# Substitutions in an antibody Fv against a CARD domain-containing protein

The target is a CARD domain-containing protein from Saganbacteria.

Target sequence: MADNDAIIKLQEDIKRFLEVYQVLSPEGKAQFEAQMAGAIKDRDEKTKKLYQALLQAAKDGREIEEAIEEMKKASSS

Starting Fv, numbered sequentially along each chain: VH: QVQLQQSGPELVKPGVSVKISCKASGYTFTRYKMYWVKQRPGQGLEWIGWINPRKGSTKYNEKFKGKATLTADTSSSTASMQLSSLTSEDSAVYFCARNTSFGFLYWGQGTSVTVSS VL: DIVLTQSPASLAVSLGQRATISCRASESLYFLGFDYLNWYQQKPGQPPKLLIYRASTLQSGIPARFSGSGSRTDFTLTINPVEADDVATYYCQQLLYIPFTFGSGTKLEIK

Predicted starting complex, target first:
Amino acid sequence: MADNDAIIKLQEDIKRFLEVYQVLSPEGKAQFEAQMAGAIKDRDEKTKKLYQALLQAAKDGREIEEAIEEMKKASSS
Amino acid sequence: QVQLQQSGPELVKPGVSVKISCKASGYTFTRYKMYWVKQRPGQGLEWIGWINPRKGSTKYNEKFKGKATLTADTSSSTASMQLSSLTSEDSAVYFCARNTSFGFLYWGQGTSVTVSS
Amino acid sequence: DIVLTQSPASLAVSLGQRATISCRASESLYFLGFDYLNWYQQKPGQPPKLLIYRASTLQSGIPARFSGSGSRTDFTLTINPVEADDVATYYCQQLLYIPFTFGSGTKLEIK
């Protein structure tokens, strides 16, 4: 897989994450956060940090484009 | 106790605009987005967009950009949708809806818009 | 846009029998542990009524004779046993990809 394909996949995951989070009621957001924490607990530290940063961006109400730029920076380190 | 009360039916001529209101009660209006859905007779359901009443921010289905304008008035707990430059294709029942968890549990009763010459 | 293809378009079943309605998504609706597929019932002159969310979770207040199954692209609503009150049109809906989309509907009748 080329690095461009991985970057495109990450951008789509970020977009999907933020869009899903915005659909959810406050109660649904709590359920989503609990599910995500369980789903990522055994993943590598880079992946955990990425999703934690995504969750914080979603809670802060950041725009999708702004969040994508921040996640690109995080994923490149 | 959650109720979404929509404005009454509209019979209008082509080319005008109409504004449909959705008054919310029984919950904290600013904590939940308001969604709008179109249903033409004998056809399915189309999502139009949502509005965040606290921020006033919106998201539209691209098909409805330029057609629909979503607003919210937090002082009256009322979301509104304006439909512009009406044509016969805009004749439909329009719903407001509020999500819960992962779906749309609460719906307004629907507002029928009929565009005729 | 995600296309949700429902089948059949209409269905006639006898009281007490099983009704099965299919919804197929043009892309996977699975993301981070959930399938973002909902089912609604709609009777004439009424708004849609939420039956099932996240593919298989029964909404509070909905009878247990409604159930949802499937994952990713293939989903099923099952009504067993069918009762007279179930005459309606049924829609699937996805909430993962903007624009959010609905299936074309399945009309259930009693024969």

All structures and binding effects described here are computed, not measured.

## Design 1: heavy-chain T100→S/S101→D

Heavy-chain T100→S/S101→D shifts predicted binding downward from the starting design, which remains the running best. Originally, heavy-chain T100 grazes target S25, while heavy-chain S101 hydrogen-bonds to target Q31 and makes a backbone hydrogen bond with target S25. The substitutions remove a methyl group and add negative charge to CDR-H3, but the variant cannot be placed reliably, so its contacts are unknown.

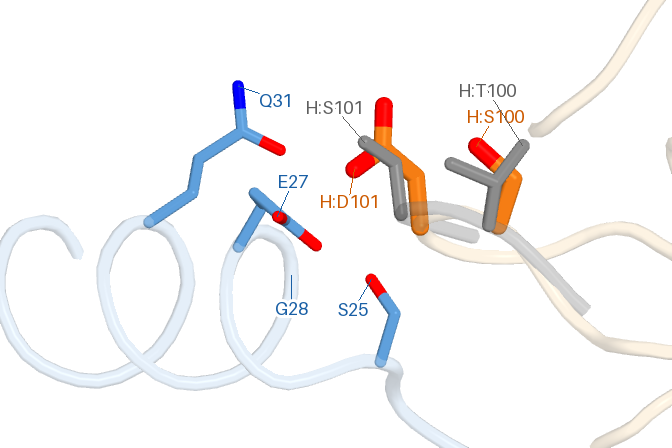
Heavy-chain T100→S/S101→D near target S25, E27 and Q31, with old side chains gray, new ones orange and target residues blue. In every panel, a dashed line is a polar contact in that particular model; the text counts only contacts that most of the models share.

## Design 2: heavy-chain Y32→E/F102→W

With heavy-chain Y32→E/F102→W in place, predicted binding falls sharply. Heavy-chain Y32 rests on target S25 and P26 and hydrogen-bonds to target E27, while heavy-chain F102 lies against target L24, G28 and Q31. No dependable pose emerges for the variant. Glutamate may repel target E27, and tryptophan may be too large for the space phenylalanine fills.

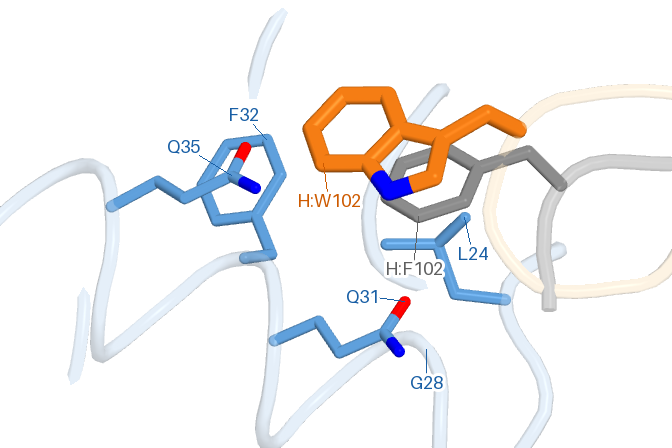
Heavy-chain F102→W near target L24, G28 and Q31.

## Design 3: light-chain L32→G/L95→I

The modelled outcome of light-chain L32→G/L95→I is a much more stable complex, and this design becomes the running best. In CDR-L1, L32 packs against target F17, F32 and Y51, whereas glycine only skims target F32, Q35 and M36. In CDR-L3, isoleucine turns a marginal contact with target V23 into hydrophobic packing. Glycine may relax its loop, and the branching of isoleucine may suit the valine, but neither effect is isolated.

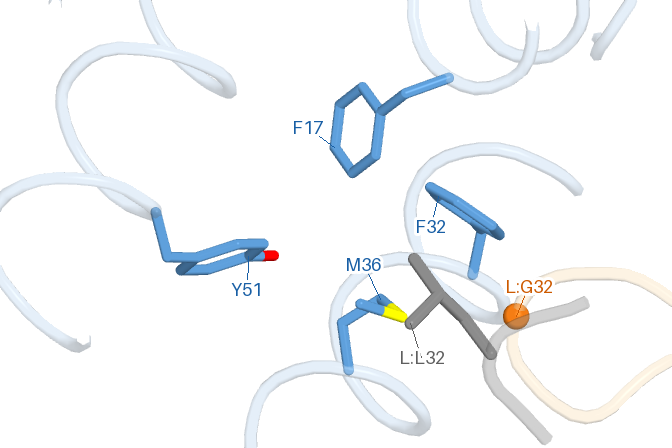
Light-chain L32→G near target F17, F32, M36 and Y51.

## Design 4: heavy-chain S101→D/light-chain G32→A

Predicted binding by the heavy-chain S101→D/light-chain G32→A variant trails far behind that of the running best. There, heavy-chain S101 hydrogen-bonds to target Q31 and S25, the latter also backbone to backbone, and light-chain G32 brushes target F32, Q35 and M36. The variant's placement is uncertain. Aspartate could disturb the hydrogen bonds, or alanine could restrict a loop conformation open to glycine.

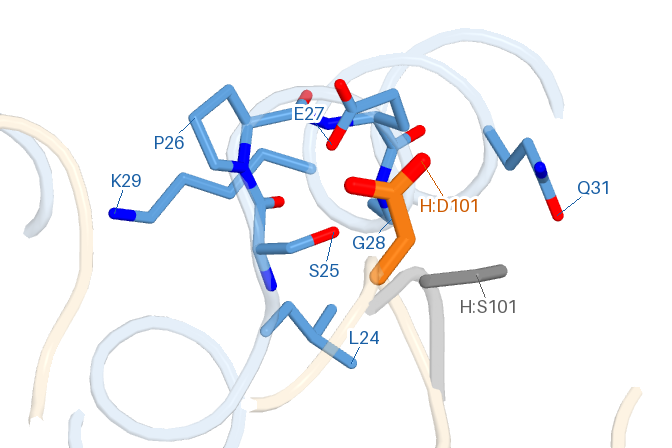
Heavy-chain S101→D, laid onto the earlier design's pose, near target S25, E27 and Q31.

## Design 5: heavy-chain K33→D/S101→D

After heavy-chain K33→D/S101→D, the binder is expected to bind much more loosely. Replacing heavy-chain K33 removes a like charge near target K29 but costs a hydrogen bond to the backbone of target Q22. Heavy-chain D101 keeps a hydrogen bond to target S25, loses the backbone-to-backbone pairing and the bond to target Q31, and approaches the acidic target E27.

Elsewhere, light-chain F34 loses packing against target Q31 and F32, and light-chain L96 loses its backbone hydrogen bond with target R16. In this background, the disturbance appears to spread across both chains.

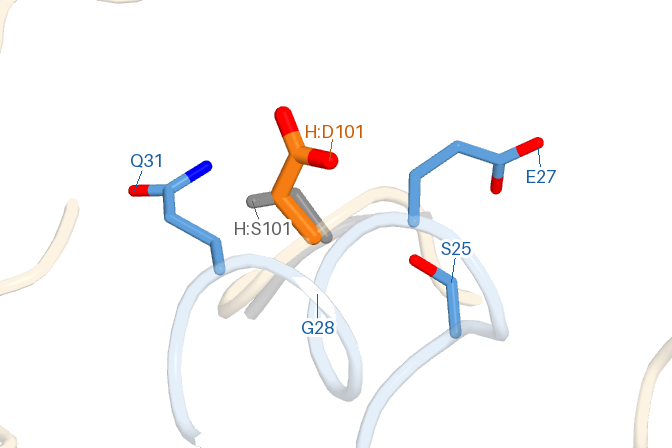
Heavy-chain S101→D near target S25, E27 and Q31.

## Design 6: light-chain I95→V/I98→G

Under light-chain I95→V/I98→G, interaction with the target is predicted to be strongly disfavoured. Light-chain I95 and I98 pack against target V23 and E19, respectively. The variant has no reliable pose, but both substitutions shorten these side chains and plausibly strip CDR-L3 of useful nonpolar surface.

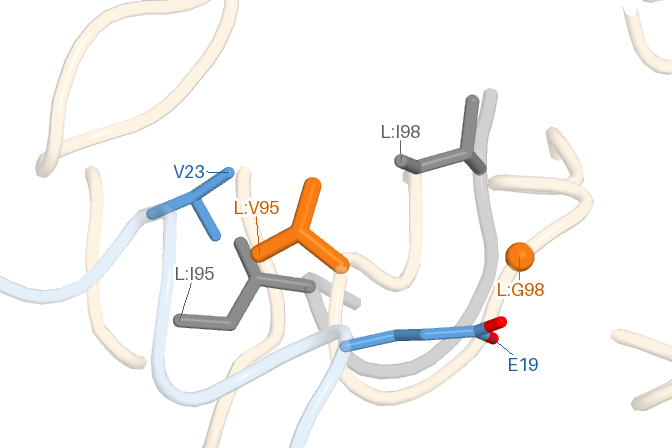
Light-chain I95→V/I98→G near target E19 and V23.

## Design 7: heavy-chain F102→D/light-chain I98→K

For heavy-chain F102→D/light-chain I98→K, the predicted direction of binding is downward. Aspartate keeps the contact with target L24 but not those with G28 and Q31. Lysine only grazes target E19 and V23, forming no salt bridge to replace the lost packing. Heavy-chain S101 also loses its backbone pairing with target S25 and its bond to target Q31. These losses seem to outweigh new packing of light-chain F31 against target F32.

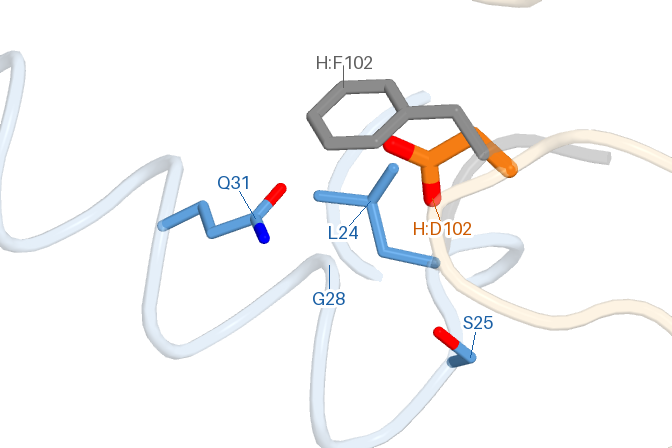
Heavy-chain F102→D near target L24, G28 and Q31.

## Design 8: light-chain F31→L/Y36→H

With light-chain F31→L/Y36→H in place, computed binding falls steeply. In the running best, light-chain F31 lies across target D13, R16 and F17, and light-chain Y36 covers target V20. Leucine lacks a flat ring and histidine is smaller and more polar, so both may cover this helical surface less well, although no trustworthy pose is available to show it.

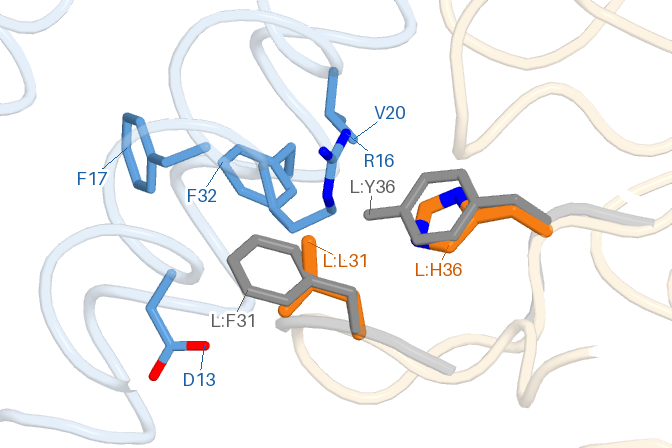
Light-chain F31→L/Y36→H, laid onto the earlier design's pose, near target D13, R16, F17 and V20.

## Design 9: heavy-chain R31→Q/N99→D

The predicted outcome of heavy-chain R31→Q/N99→D is a less stable complex. Glutamine, like arginine, scarcely reaches target P26. Aspartate still packs against target S25, but its hydrogen bond goes to the backbone of S25 instead of target V23. Heavy-chain K33 picks up packing and a hydrogen bond at target V23, while heavy-chain S101 loses its backbone pairing with target S25. The rearranged network may be less favourable, as may the loss of net positive charge.

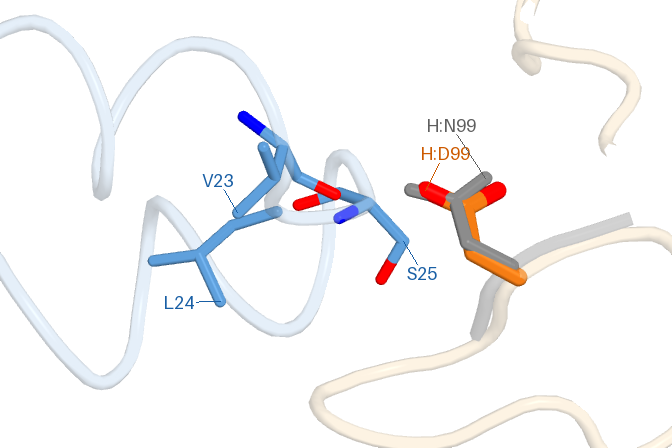
Heavy-chain N99→D near target V23, L24 and S25.

## Design 10: heavy-chain F102→V/light-chain G32→S

Modelled binding by the heavy-chain F102→V/light-chain G32→S variant falls far short of that of the running best. Its pose is unresolved. Valine is probably too short to span target L24, G28 and Q31 as phenylalanine does, and serine adds a polar side chain where glycine skims target F32, Q35 and M36. Either could contribute.

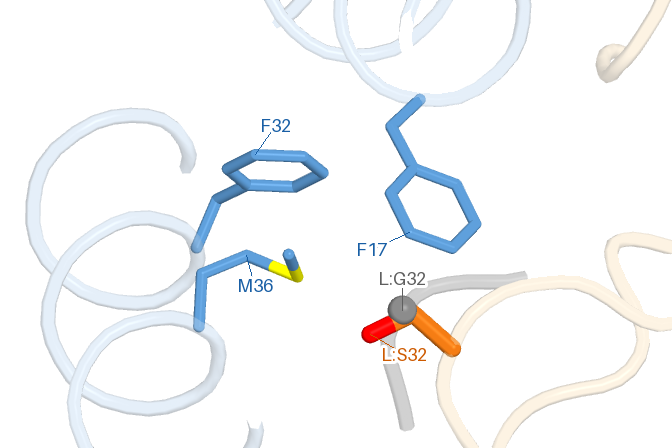
Light-chain G32→S near target F17, F32 and M36.

## Design 11: heavy-chain R31→Y/light-chain I98→S

After heavy-chain R31→Y/light-chain I98→S, the binder is predicted to bind far more loosely. Beforehand, heavy-chain R31 only brushes target P26, whereas light-chain I98 packs against target E19. Serine may forfeit that packing, but without a credible pose, a penalty from the bulky tyrosine cannot be excluded.

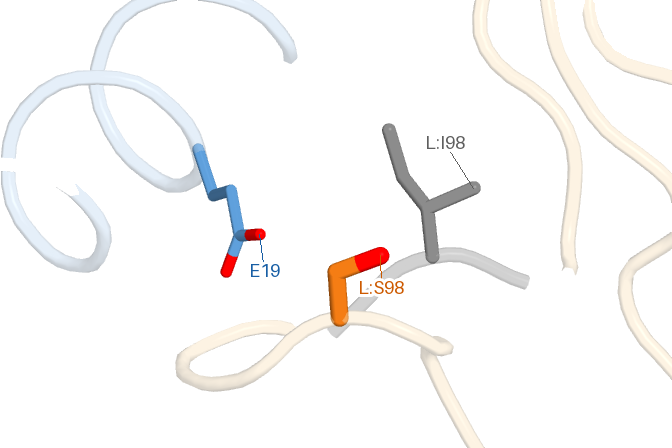
Light-chain I98→S beside target E19.

## Design 12: heavy-chain T100→W/light-chain F100→L

Under heavy-chain T100→W/light-chain F100→L, interaction with the target is predicted to be favoured, and both substitutions join the running best. Whereas threonine grazes target S25, tryptophan packs against target E27. Light-chain L100 preserves the packing on target V23.

Heavy-chain R31 also gains a salt bridge with target E27, light-chain F31 reaches target F32, and light-chain I98 adds a backbone hydrogen bond with target E19. The broad indole may position the glutamate for its salt bridge, or the smaller leucine may let the chains settle closer.

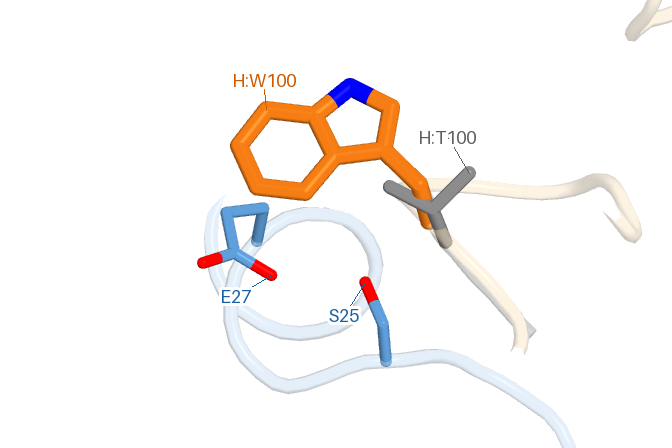
Heavy-chain T100→W near target S25 and E27.

## Design 13: light-chain F34→Y/Y36→F

Light-chain F34→Y/Y36→F moves predicted binding in no clear direction, and the running best is retained. Light-chain Y34 packs against target F32 and Q35 as phenylalanine does, while light-chain F36 keeps target V20 and adds target F32. The rings appear to matter more than the placement of the hydroxyl group.

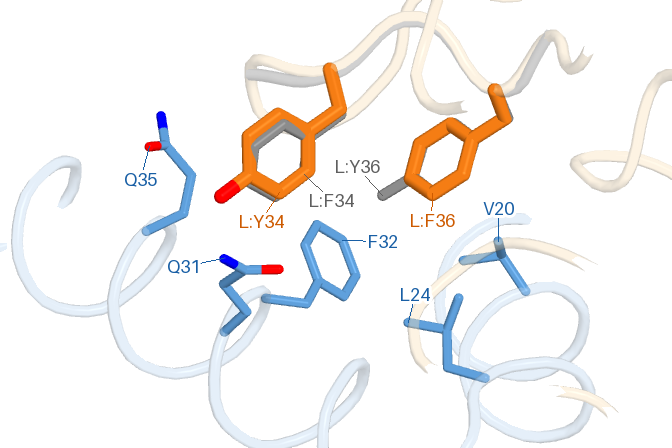
Light-chain F34→Y/Y36→F near target V20, F32 and Q35.

## Design 14: heavy-chain K33→A/light-chain D35→S

With heavy-chain K33→A/light-chain D35→S in place, predicted binding drops greatly. Alanine packs against target V23 but gives up lysine's hydrogen bond to the backbone of target Q22. Light-chain position 35 has no steady target contact before or after, so any effect there is probably indirect.

The pose shifts, bringing heavy-chain W50 onto target E19 and V20, and heavy-chain F102 onto target F32. These gains apparently fail to offset losses in CDR-H1, where R31 loses its packing on target P26 and its salt bridge, and Y32 no longer packs against target E27.

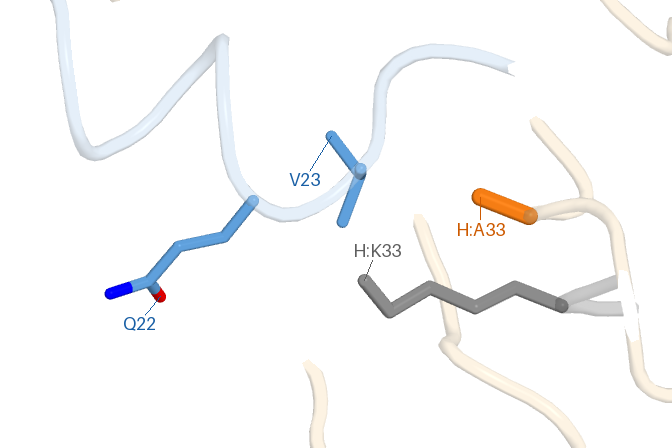
Heavy-chain K33→A near target Q22 and V23.

## Design 15: heavy-chain K33→D/S101→D

The computed outcome of heavy-chain K33→D/S101→D is now a more stable complex, which becomes the running best. Heavy-chain D33 again gives up the bond to target Q22 and removes a like charge near target K29. Heavy-chain D101 loses the bond to target Q31, but this time keeps its backbone pairing with target S25 and shows no close approach to target E27.

This design differs from design 5 only by heavy-chain T100→W/light-chain F100→L. That pair may hold CDR-H3 and target E27 in an arrangement that accommodates aspartate, allowing reduced repulsion from target K29 to pay off.

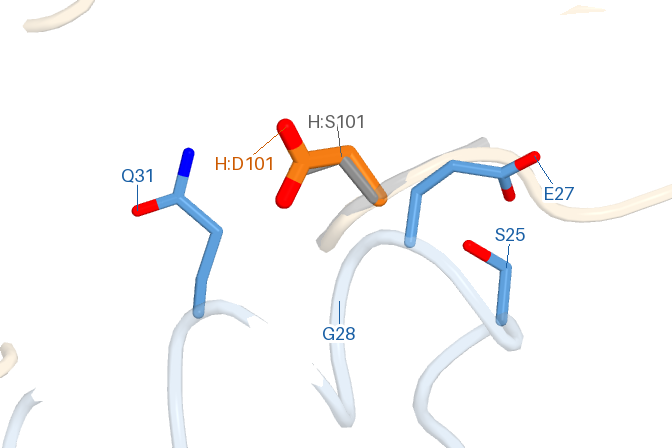
Heavy-chain S101→D near target S25, E27 and Q31.

## Design 16: heavy-chain D101→I/light-chain G33→D

Predicted binding by the heavy-chain D101→I/light-chain G33→D variant lags far behind that of the running best. The complex cannot be modelled with confidence. Branched, nonpolar isoleucine may distort the backbone hydrogen bonding with target S25, while aspartate adds bulk and charge where light-chain G33 just reaches target Q35.

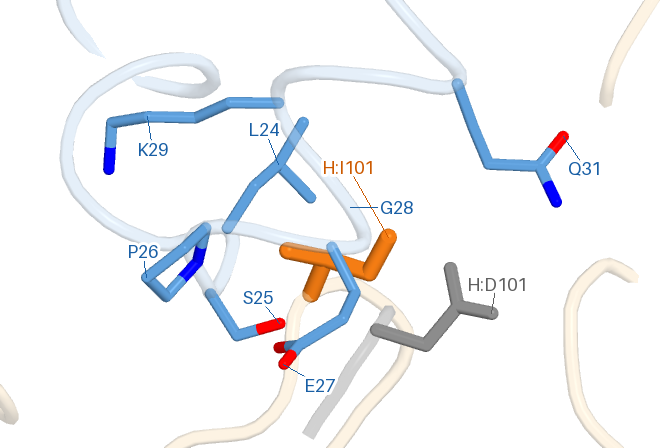
Heavy-chain D101→I, laid onto the earlier design's pose, near target S25, E27 and Q31.

## Design 17: light-chain F31→W/G32→K

After light-chain F31→W/G32→K, the binder is expected to bind more loosely. Tryptophan retains packing against target D13, R16, F17 and F32. Lysine forms a salt bridge with target D13 and packs against target M36, which glycine only skims. These contacts do not explain the decline.

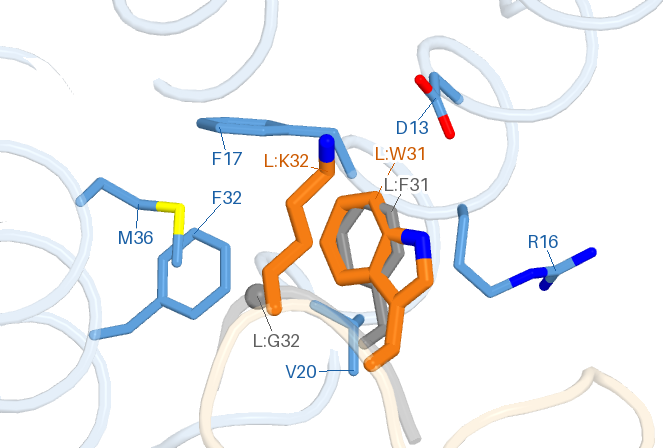
Light-chain F31→W/G32→K near target D13, R16, F17, F32 and M36.

## Overall best design and target preferences

Design 15 is the overall best, with a confidently modelled interface and far better predicted binding than the start. It carries heavy-chain K33→D/T100→W/S101→D and light-chain L32→G/L95→I/F100→L.

Sequence: VH: QVQLQQSGPELVKPGVSVKISCKASGYTFTRYDMYWVKQRPGQGLEWIGWINPRKGSTKYNEKFKGKATLTADTSSSTASMQLSSLTSEDSAVYFCARNWDFGFLYWGQGTSVTVSS VL: DIVLTQSPASLAVSLGQRATISCRASESLYFGGFDYLNWYQQKPGQPPKLLIYRASTLQSGIPARFSGSGSRTDFTLTINPVEADDVATYYCQQILYIPLTFGSGTKLEIK

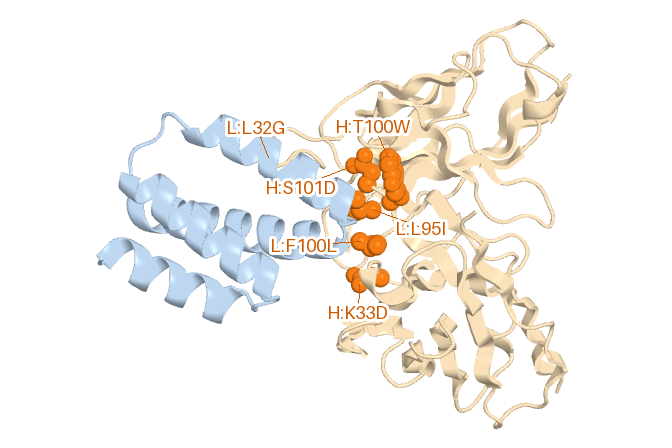
The whole final complex, with the target pale blue, the binder pale orange and side chains that differ from the start as orange spheres.

Because every design changes two residues, preferences at single positions are inferences. In the heavy chain, the predictions favour hydrogen bonding around target V23 to E27. Heavy-chain Y35 and N99 bond to the backbone of target V23, and a small polar residue at heavy-chain 101 pairs with target S25. Heavy-chain R31, Y32 and W100 meet target E27 with positive charge and aromatic surface, while heavy-chain F102 covers target L24 and G28. The aspartate pair at heavy-chain 33 and 101 is favoured only alongside heavy-chain W100 and light-chain L100.

In the light chain, the predictions favour phenylalanine at 31, phenylalanine or tyrosine at 34 and 36, and glycine at 32, all facing the target helices. Aliphatic light-chain I95 and L100 suit target V23, while light-chain L96 and I98 cover target R16, E19 and V20.

The predictions argue against shortening light-chain I95 or I98, adding side chains at light-chain 32 or 33, replacing heavy-chain F102, or placing an acid at heavy-chain 32 beside target E27.